Substitutions in a minibinder against a Campylobacter heavy-metal-associated domain-containing protein

The target was a heavy-metal-associated domain-containing protein from an unclassified Campylobacter.

Target sequence: MRKILLLSLVCGALFAQREIEIQVGKIHCNLCAASIKFALQKCEGVISVEAKEGEKKAVVIAEDSADTNAMIEALKNAKYEKAKILSIKQK

Starting binder sequence: SHHMRRQKQEVRNILAEIKGKVRLARRLFQARPKMPGAAIAASILADFDEFIGEVEEYLKRVDSSQKLAAMIRIAKTALSPADQLLRLIRNA

Predicted complex (target, then binder):
């Protein structure tokens, strides 16, 4: 009884993550990809970042509490001035 | 703390390898500053300096083994671009 409720709470906590797509412009090289990933990975609550040469967006997995405005500011500070959120999806 | 110290050293070792490649690339660029694509090469050299500096500064304050594991993976992805920069300058 109690163990079933605890498992449900744990599963709910695992679903408390978000997938955030961020426009960064065309990623021209793997150094650019590394720089984008590093700028976003430094942000509080960010779990993982995907960014690939040839693509135009980064994909962030983050805790629900992560501040997406801080992510945009981190990218702007790394010279991605036109960074903006494209979508936020519950995971 | 022992695990995090090893992770920080791993990042430093990867950065040292990147720095060695960038130093060689800069030396070759300085020998031929009017090579074809000189502005692009100079821009990439500056981007490496910024990336290395930002990672080094963050290492001073990072306090998470999970963040350090991600930093190791991210730093490793910059090794191939450093080799590509060297080839760009040599083949110009």
């Amino acid at each position: 009884m109690r163990k079933i409720l605890l498992l449900s709470l744990v599963c709910g906590a695992l679903f408390a993550q978000r997938e955030i797509e961020i426009q960064v412009g065309k990623i021209h090289c793997n150094l650019c990809a590394a720089s984008i990933k590093f700028a976003l990975q430094k942000c509080e609550g960010v779990i993982s970042v995907e960014a690939k040469e040839g693509e135009k967006k980064a994909v962030v997995i983050a805790e629900d509490s992560a501040d997406t405005n801080a992510m945009i500011e981190a990218l702007k500070n790394a010279k991605y001035e036109k960074a903006k959120i494209l979508s936020i999806k519950q995971k | 703390s022992h695990h995090m110290r090893r992770q920080k050293q791993e990042v430093r070792n990867i950065l040292a390898e990147i720095k060695g490649k960038v130093r060689l690339a800069r030396r070759l660029f300085q020998a031929r500053p009017k090579m074809p694509g000189a502005a692009i090469a100079a821009s990439i050299l500056a981007d490496f300096d910024e990336f290395i500096g930002e990672v080094e500064e963050y290492l001073k304050r990072v306090d998470s083994s999970q963040k350090l594991a991600a930093m190791i993976r991210i730093a490793k992805t910059a090794l191939s671009p450093a080799d590509q920069l060297l080839r760009l300058i040599r083949n110009a």

All structures and effects described here were predicted by a structural model and, though plausible, have not been verified by experiment.

The first candidate had aspartate in place of Arg73, a residue of binder helix 3 with no consistent target contact. The substitution was predicted to enhance affinity. Asp73 formed a salt bridge with target Lys37, suggesting that an acid suited this positively charged spot. Binder Gln66 also gained a hydrogen bond to the backbone of target Ile47, and binder Thr77 settled against target Asn30 and Ala34. This candidate became the parent, the design on which further substitutions were made.

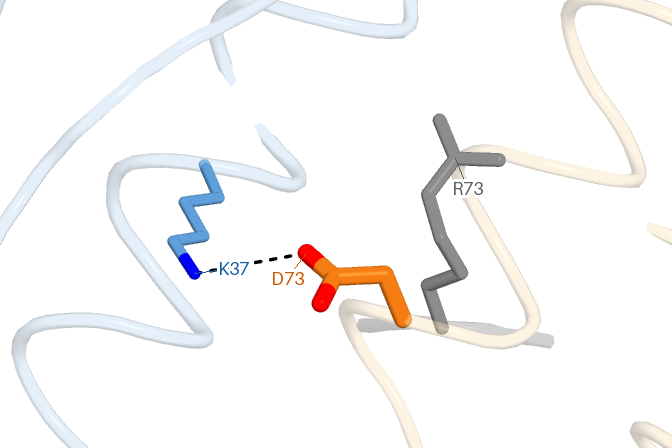
Aspartate in place of Arg73 beside target Lys37, with the old side chain gray, the new one orange and target residues blue. Throughout, dashed lines are the polar contacts of just the one model drawn; some don't hold up in repeat predictions, and the text doesn't count them.

Serine was tried in place of Lys67, which reached from helix 3 to hydrogen-bond with the backbone of target Gln41, Cys43 and Val46. The Ser67 variant lost predicted affinity and was set aside. Serine made no lasting contact, probably being too short to reach that backbone, and the hydrogen bond from binder Gln66 to target Ile47 also disappeared.

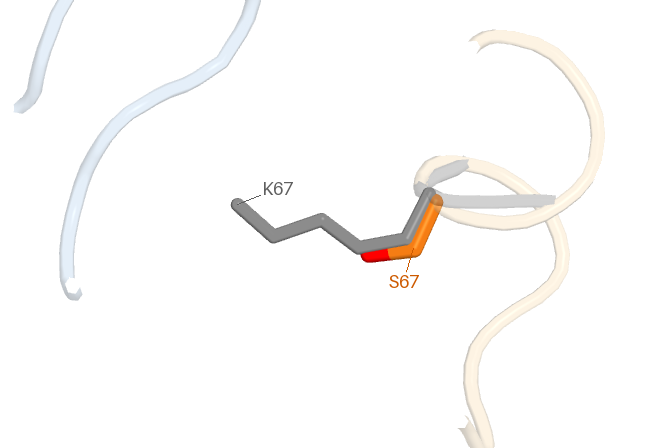
Serine in place of Lys67, with the parent superimposed on the candidate's pose.

The next candidate carried arginine in place of Met71, a helix 3 residue that lay against target Phe38. Modelled binding after this change was far weaker, and the parent was kept. The binder could no longer be placed reliably on the target, perhaps because a charged group was poorly tolerated in the nonpolar packing around the ring.

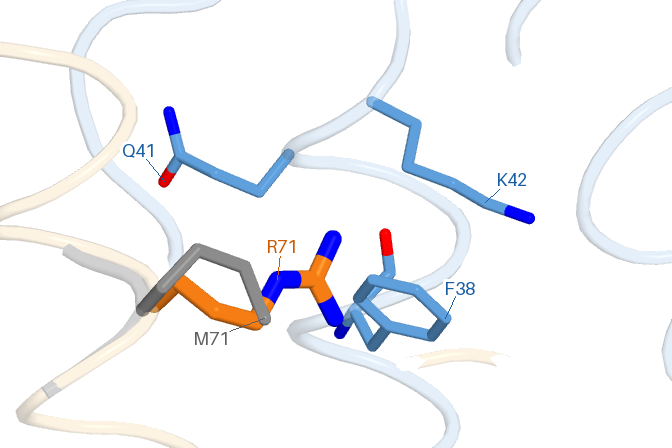
Arginine in place of Met71, superimposed on the parent's pose, with target Phe38, Gln41 and Lys42.

In helix 2, glutamate was put in place of Tyr58, which rested on target Phe38 and Lys42. The substitution seemed to diminish predicted affinity sharply and was dropped. No dependable binding arrangement emerged. Any attraction to Lys42 apparently could not make up for the lost aromatic packing.

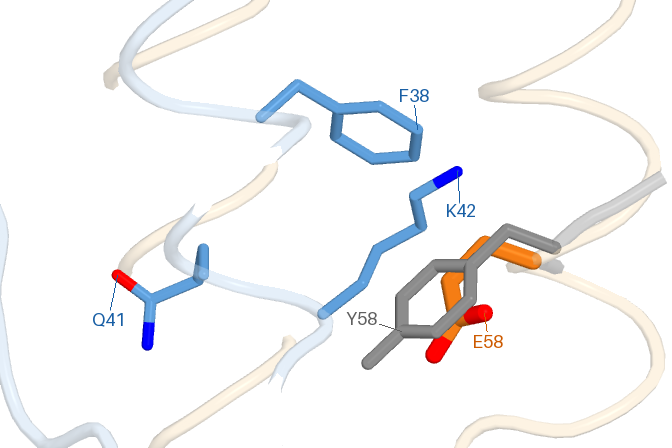
Glutamate in place of Tyr58, with target Phe38, Gln41 and Lys42.

Alanine in place of Tyr58 left only a methyl group where the ring had met target Phe38 and Lys42. The Ala58 variant lost much of its computed affinity, so tyrosine stayed. Its position on the target was also uncertain. Because alanine adds no charge, removal of the large ring was the likely common cause.

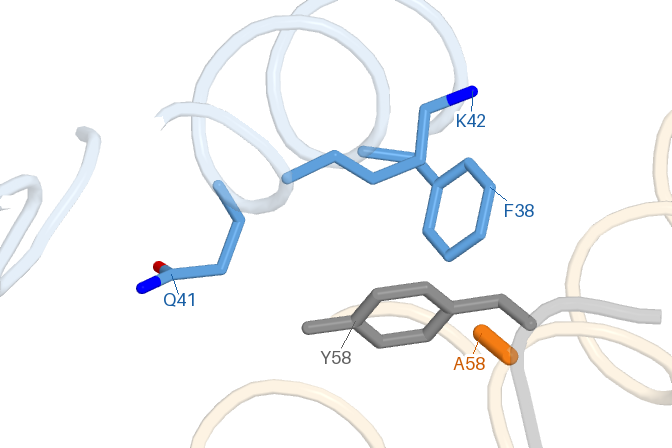
Alanine in place of Tyr58, with target Phe38, Gln41 and Lys42.

Arginine was then placed in helix 2 instead of Ile44, which had no regular partner on the target. Predicted binding after this substitution was far stronger. Arg44 only grazed target Cys29, too little contact to explain so large an effect. The candidate, carrying Arg44 and Asp73, became the parent.

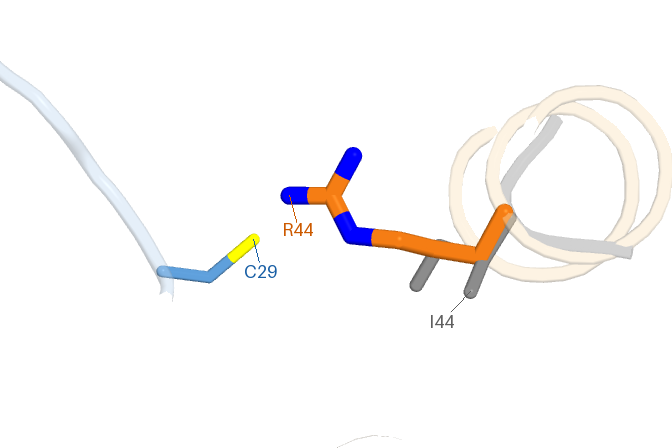
Arginine in place of Ile44, with target Cys29.

Leucine in place of Ile74 altered a helix 3 residue nestled among target Ala34, Lys37, Phe38 and Gln41. In the model, it diminished affinity greatly, and it was not retained. Leu74 kept only the contacts with Lys37 and Phe38, while binder Gln66 lost its bond to target Ile47 and binder Thr77 left target Asn30. The two side chains are equal in size and similarly nonpolar, so the site appeared to select for isoleucine's shape, which branches closer to the backbone.

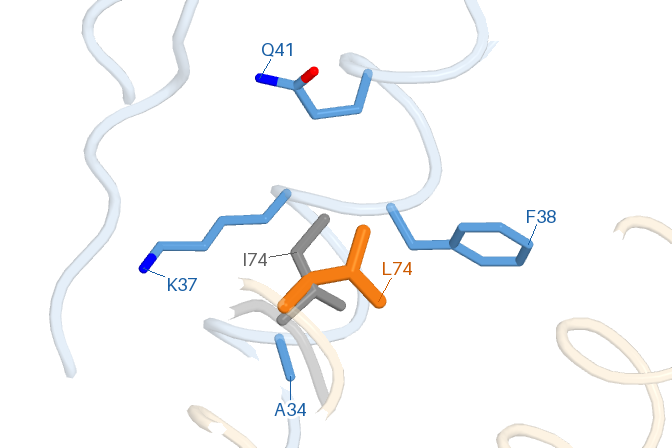
Leucine in place of Ile74, with target Ala34, Lys37, Phe38 and Gln41.

Another candidate had threonine in place of Arg61, a helix 2 residue that brushed target Lys42. The Thr61 variant roughly kept its predicted affinity, and the parent stood. Threonine had no persistent contact, and the result suggested that the neighboring positive charges had cost little.

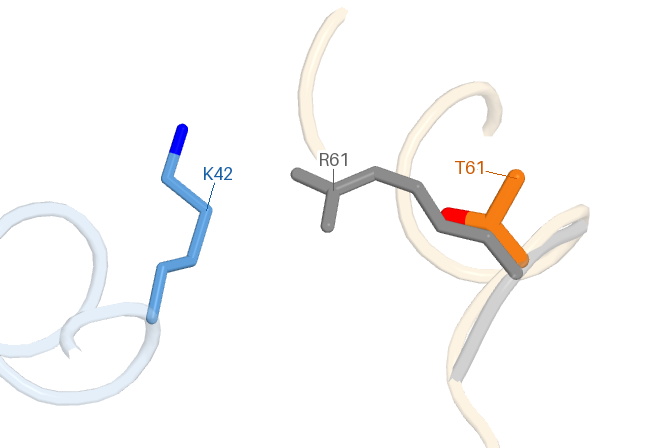
Threonine in place of Arg61, with target Lys42.

Asparagine in place of Asp47 neutralized a helix 2 residue in marginal contact with target Leu31. Computed binding was far weaker afterward, and aspartate was retained. Asn47 touched Leu31 just as lightly, so the contacts did not account for the loss, although the negative charge may have mattered.

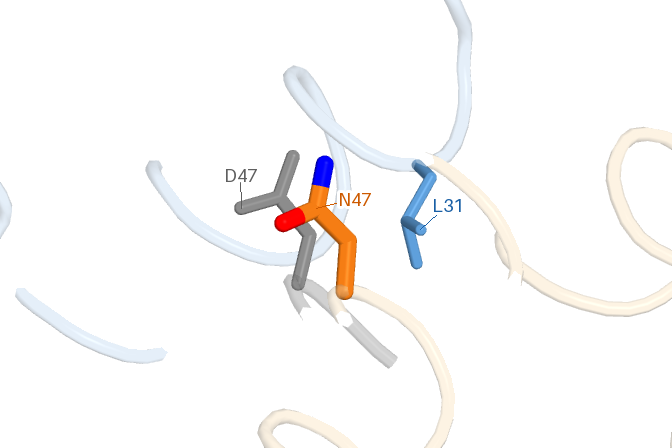
Asparagine in place of binder Asp47, with target Leu31.

Tryptophan was tested in place of Lys67, the hydrogen-bond donor to the backbone of target Gln41, Cys43 and Val46. It was predicted to diminish affinity severely and was not carried forward. The binder adopted a different pose, with Trp67 against target Cys29. Like serine, tryptophan probably could not replace lysine's long, flexible chain and terminal ammonium group.

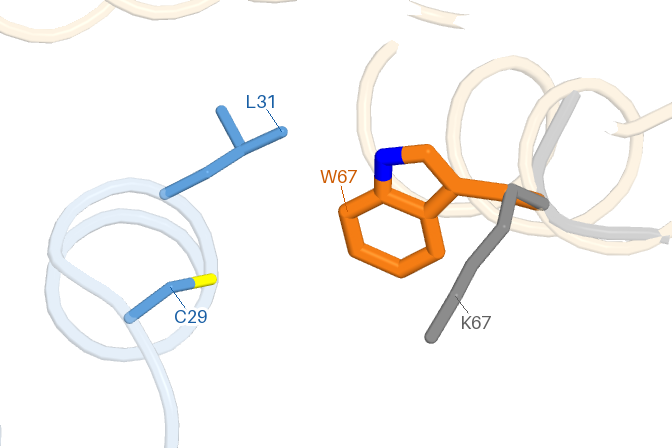
Tryptophan in place of Lys67, with target Cys29 and Leu31 and the parent superimposed on the candidate's pose.

Lysine in place of Tyr58 put a positive charge where the ring had lain against target Phe38 and Lys42. The Lys58 variant lost a great deal of modelled affinity and was set aside. The binder sat differently, with Lys58 on target Leu31, consistent with a need for the tyrosine to hold the original arrangement.

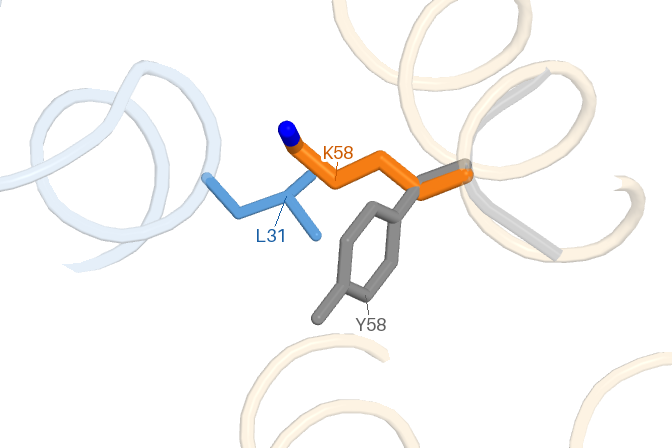
Lysine in place of Tyr58, with target Leu31 and the parent superimposed on the candidate's pose.

Glutamate in place of Tyr58, the partner of target Phe38 and Lys42, was tried again, now with Arg44 in the parent. Binding after this substitution was predicted to be far weaker, leaving the parent unchanged. Glu58 met target Leu31 in an altered pose. Acidic, basic and small replacements had all fared badly, which implicated the missing tyrosine more than any particular charge.

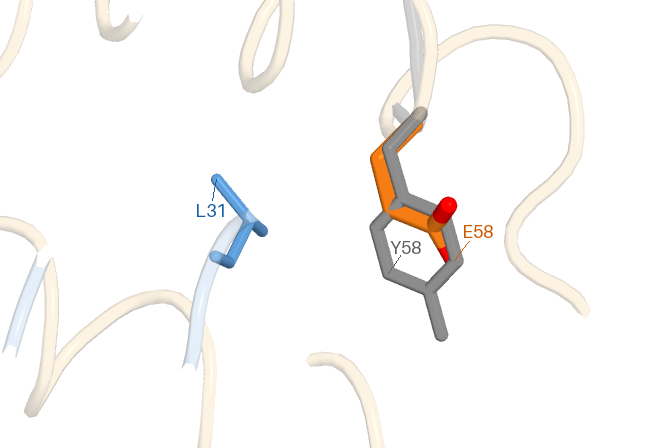
Glutamate in place of Tyr58, with target Leu31 and the parent superimposed on the candidate's pose.

In helix 3, arginine was put in place of Gln66, which lay against target Ile47 and hydrogen-bonded to its backbone. The substitution seemed to leave predicted affinity intact and was not adopted. Arg66 kept the packing without the hydrogen bond, suggesting that this bond was dispensable.

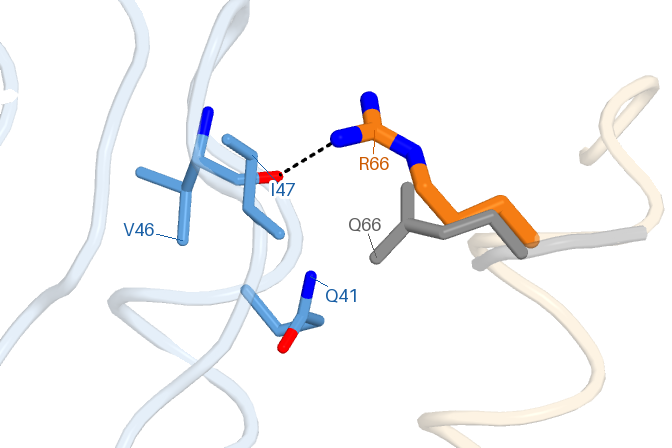
Arginine in place of Gln66, with target Gln41, Val46 and Ile47.

Glycine in place of Pro81 removed a helix 3 side chain that sat on target Asn30 and Leu31. The Gly81 variant gained predicted affinity. Glycine only skimmed those residues, but new packing appeared between binder Arg44 and target Cys29, binder Phe51 and target Phe38, and binder Thr77 and target Ala33. Proline disrupts helical hydrogen bonding, so its removal may have let the helices seat more closely. This candidate became the parent.

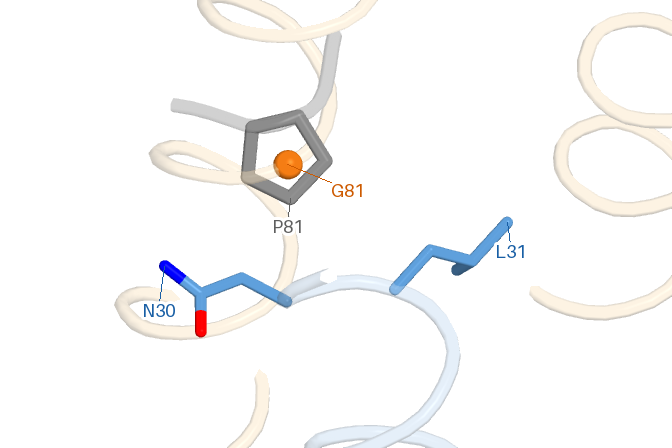
Glycine in place of Pro81, with target Asn30 and Leu31.

The next candidate had lysine in place of Ser43, a helix 2 residue with no stable target contact. Modelled binding was about the same, and serine was kept. Lys43 likewise found no partner, probably because the position lay outside the interface. A salt bridge between binder Glu50 and target Lys79 vanished at no evident cost.

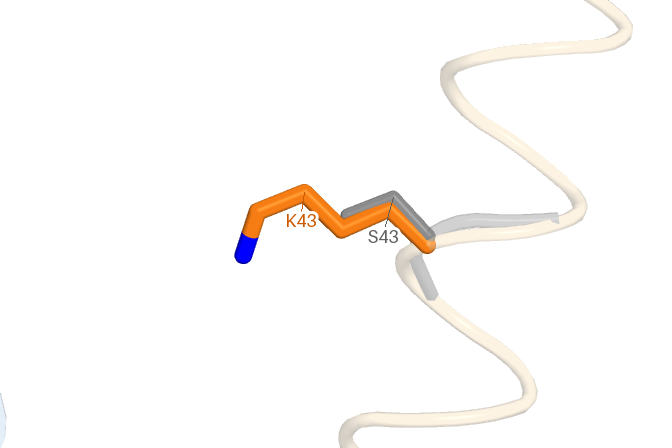
Lysine in place of Ser43.

Tyrosine was tried in place of Ser80, a helix 3 residue that touched and hydrogen-bonded to target Asn30. It appeared to leave computed affinity intact, and the parent stood. Tyr80 still lay against Asn30 without the bond, while binder Gln84 gained a hydrogen bond to that residue, possibly compensating.

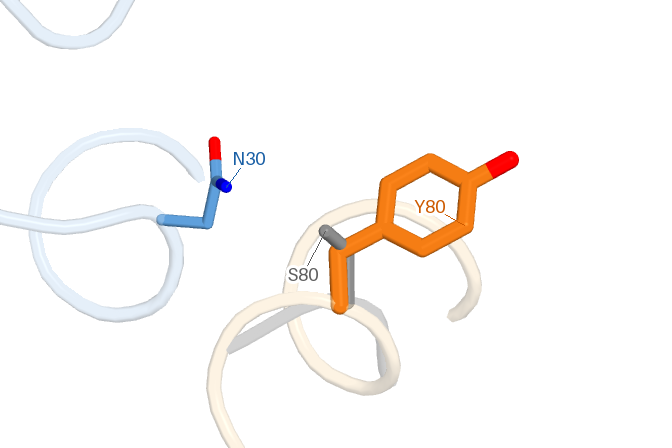
Tyrosine in place of Ser80, with target Asn30.

Glutamine in place of Glu50 neutralized the helix 2 residue paired with target Lys79. The Gln50 variant kept about the same predicted affinity and was not adopted. Gln50 had no regular contact, but binder Asp47 took over the salt bridge to Lys79 and binder Gln66 gained packing against target Ile47, which may have offset the change.

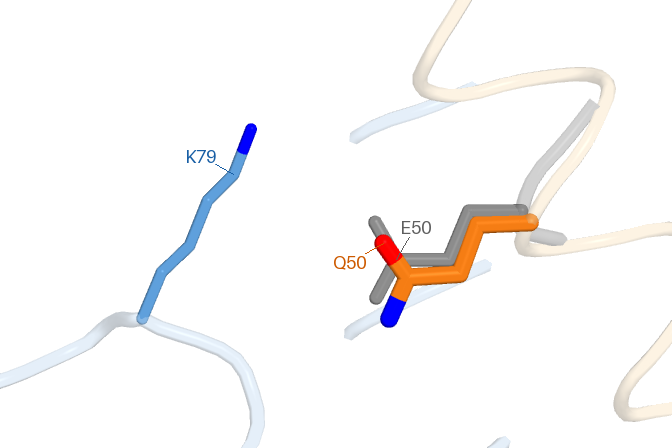
Glutamine in place of Glu50, with target Lys79.

Asparagine was put in place of Phe48, which contacted target Leu31 from helix 2. Expected binding after the substitution was essentially the same, and phenylalanine stayed. Asn48 still met Leu31, so this contact apparently did not require an aromatic ring.

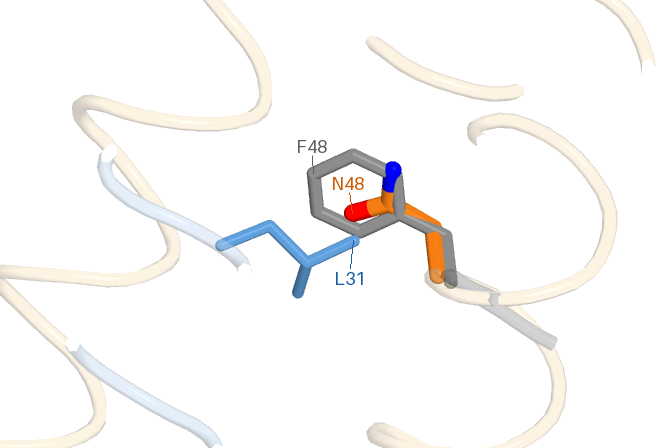
Asparagine in place of Phe48, with target Leu31.

Aspartate in place of Glu50 shortened the side chain that formed the salt bridge to target Lys79. It was predicted to leave affinity about intact and was not carried forward. Asp50 made no sustained contact, a further sign that this bridge contributed little.

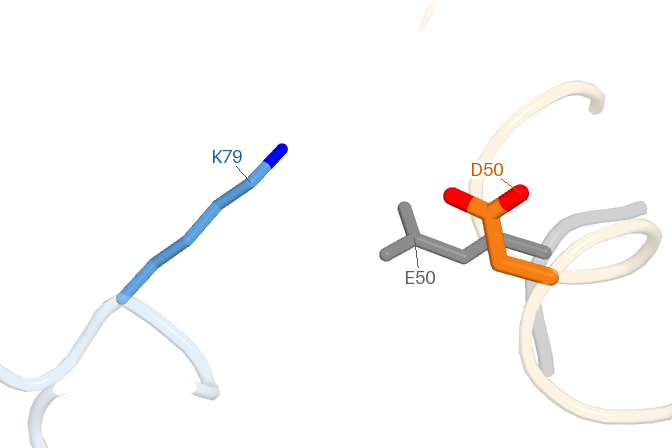
Aspartate in place of Glu50, with target Lys79.

The best design overall combined arginine in place of Ile44, aspartate in place of Arg73 and glycine in place of Pro81. It was predicted to bind far more strongly than the starting binder, and its interface was modelled with confidence.

Final binder sequence: SHHMRRQKQEVRNILAEIKGKVRLARRLFQARPKMPGAAIAASRLADFDEFIGEVEEYLKRVDSSQKLAAMIDIAKTALSGADQLLRLIRNA

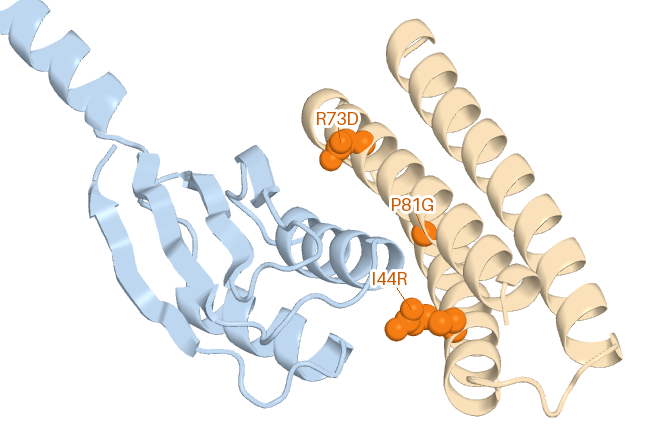
The whole final complex, with the target pale blue, the binder pale orange and side chains that differ from the start as orange spheres.

The predictions favored a binder whose helices 2 and 3 surrounded target Phe38 with closely fitted, largely nonpolar side chains: aromatic Tyr58, flexible Met71 and beta-branched Ile74, alongside Phe51 and Val55, which were not varied. Around this core, they favored lysine at binder position 67 to reach the backbone of target Gln41, Cys43 and Val46, and an acid at binder position 73 to pair with target Lys37. They also preferred glycine to proline at binder position 81 and, for reasons the contacts left unclear, arginine at 44 and aspartate at 47. Binder positions 43, 48, 50, 61, 66 and 80 tolerated the substitutions tried. The changes to avoid, by these predictions, were replacing the binder's Tyr58 or Lys67, introducing arginine at 71, neutralizing Asp47, and reshaping Ile74 even as modestly as to leucine.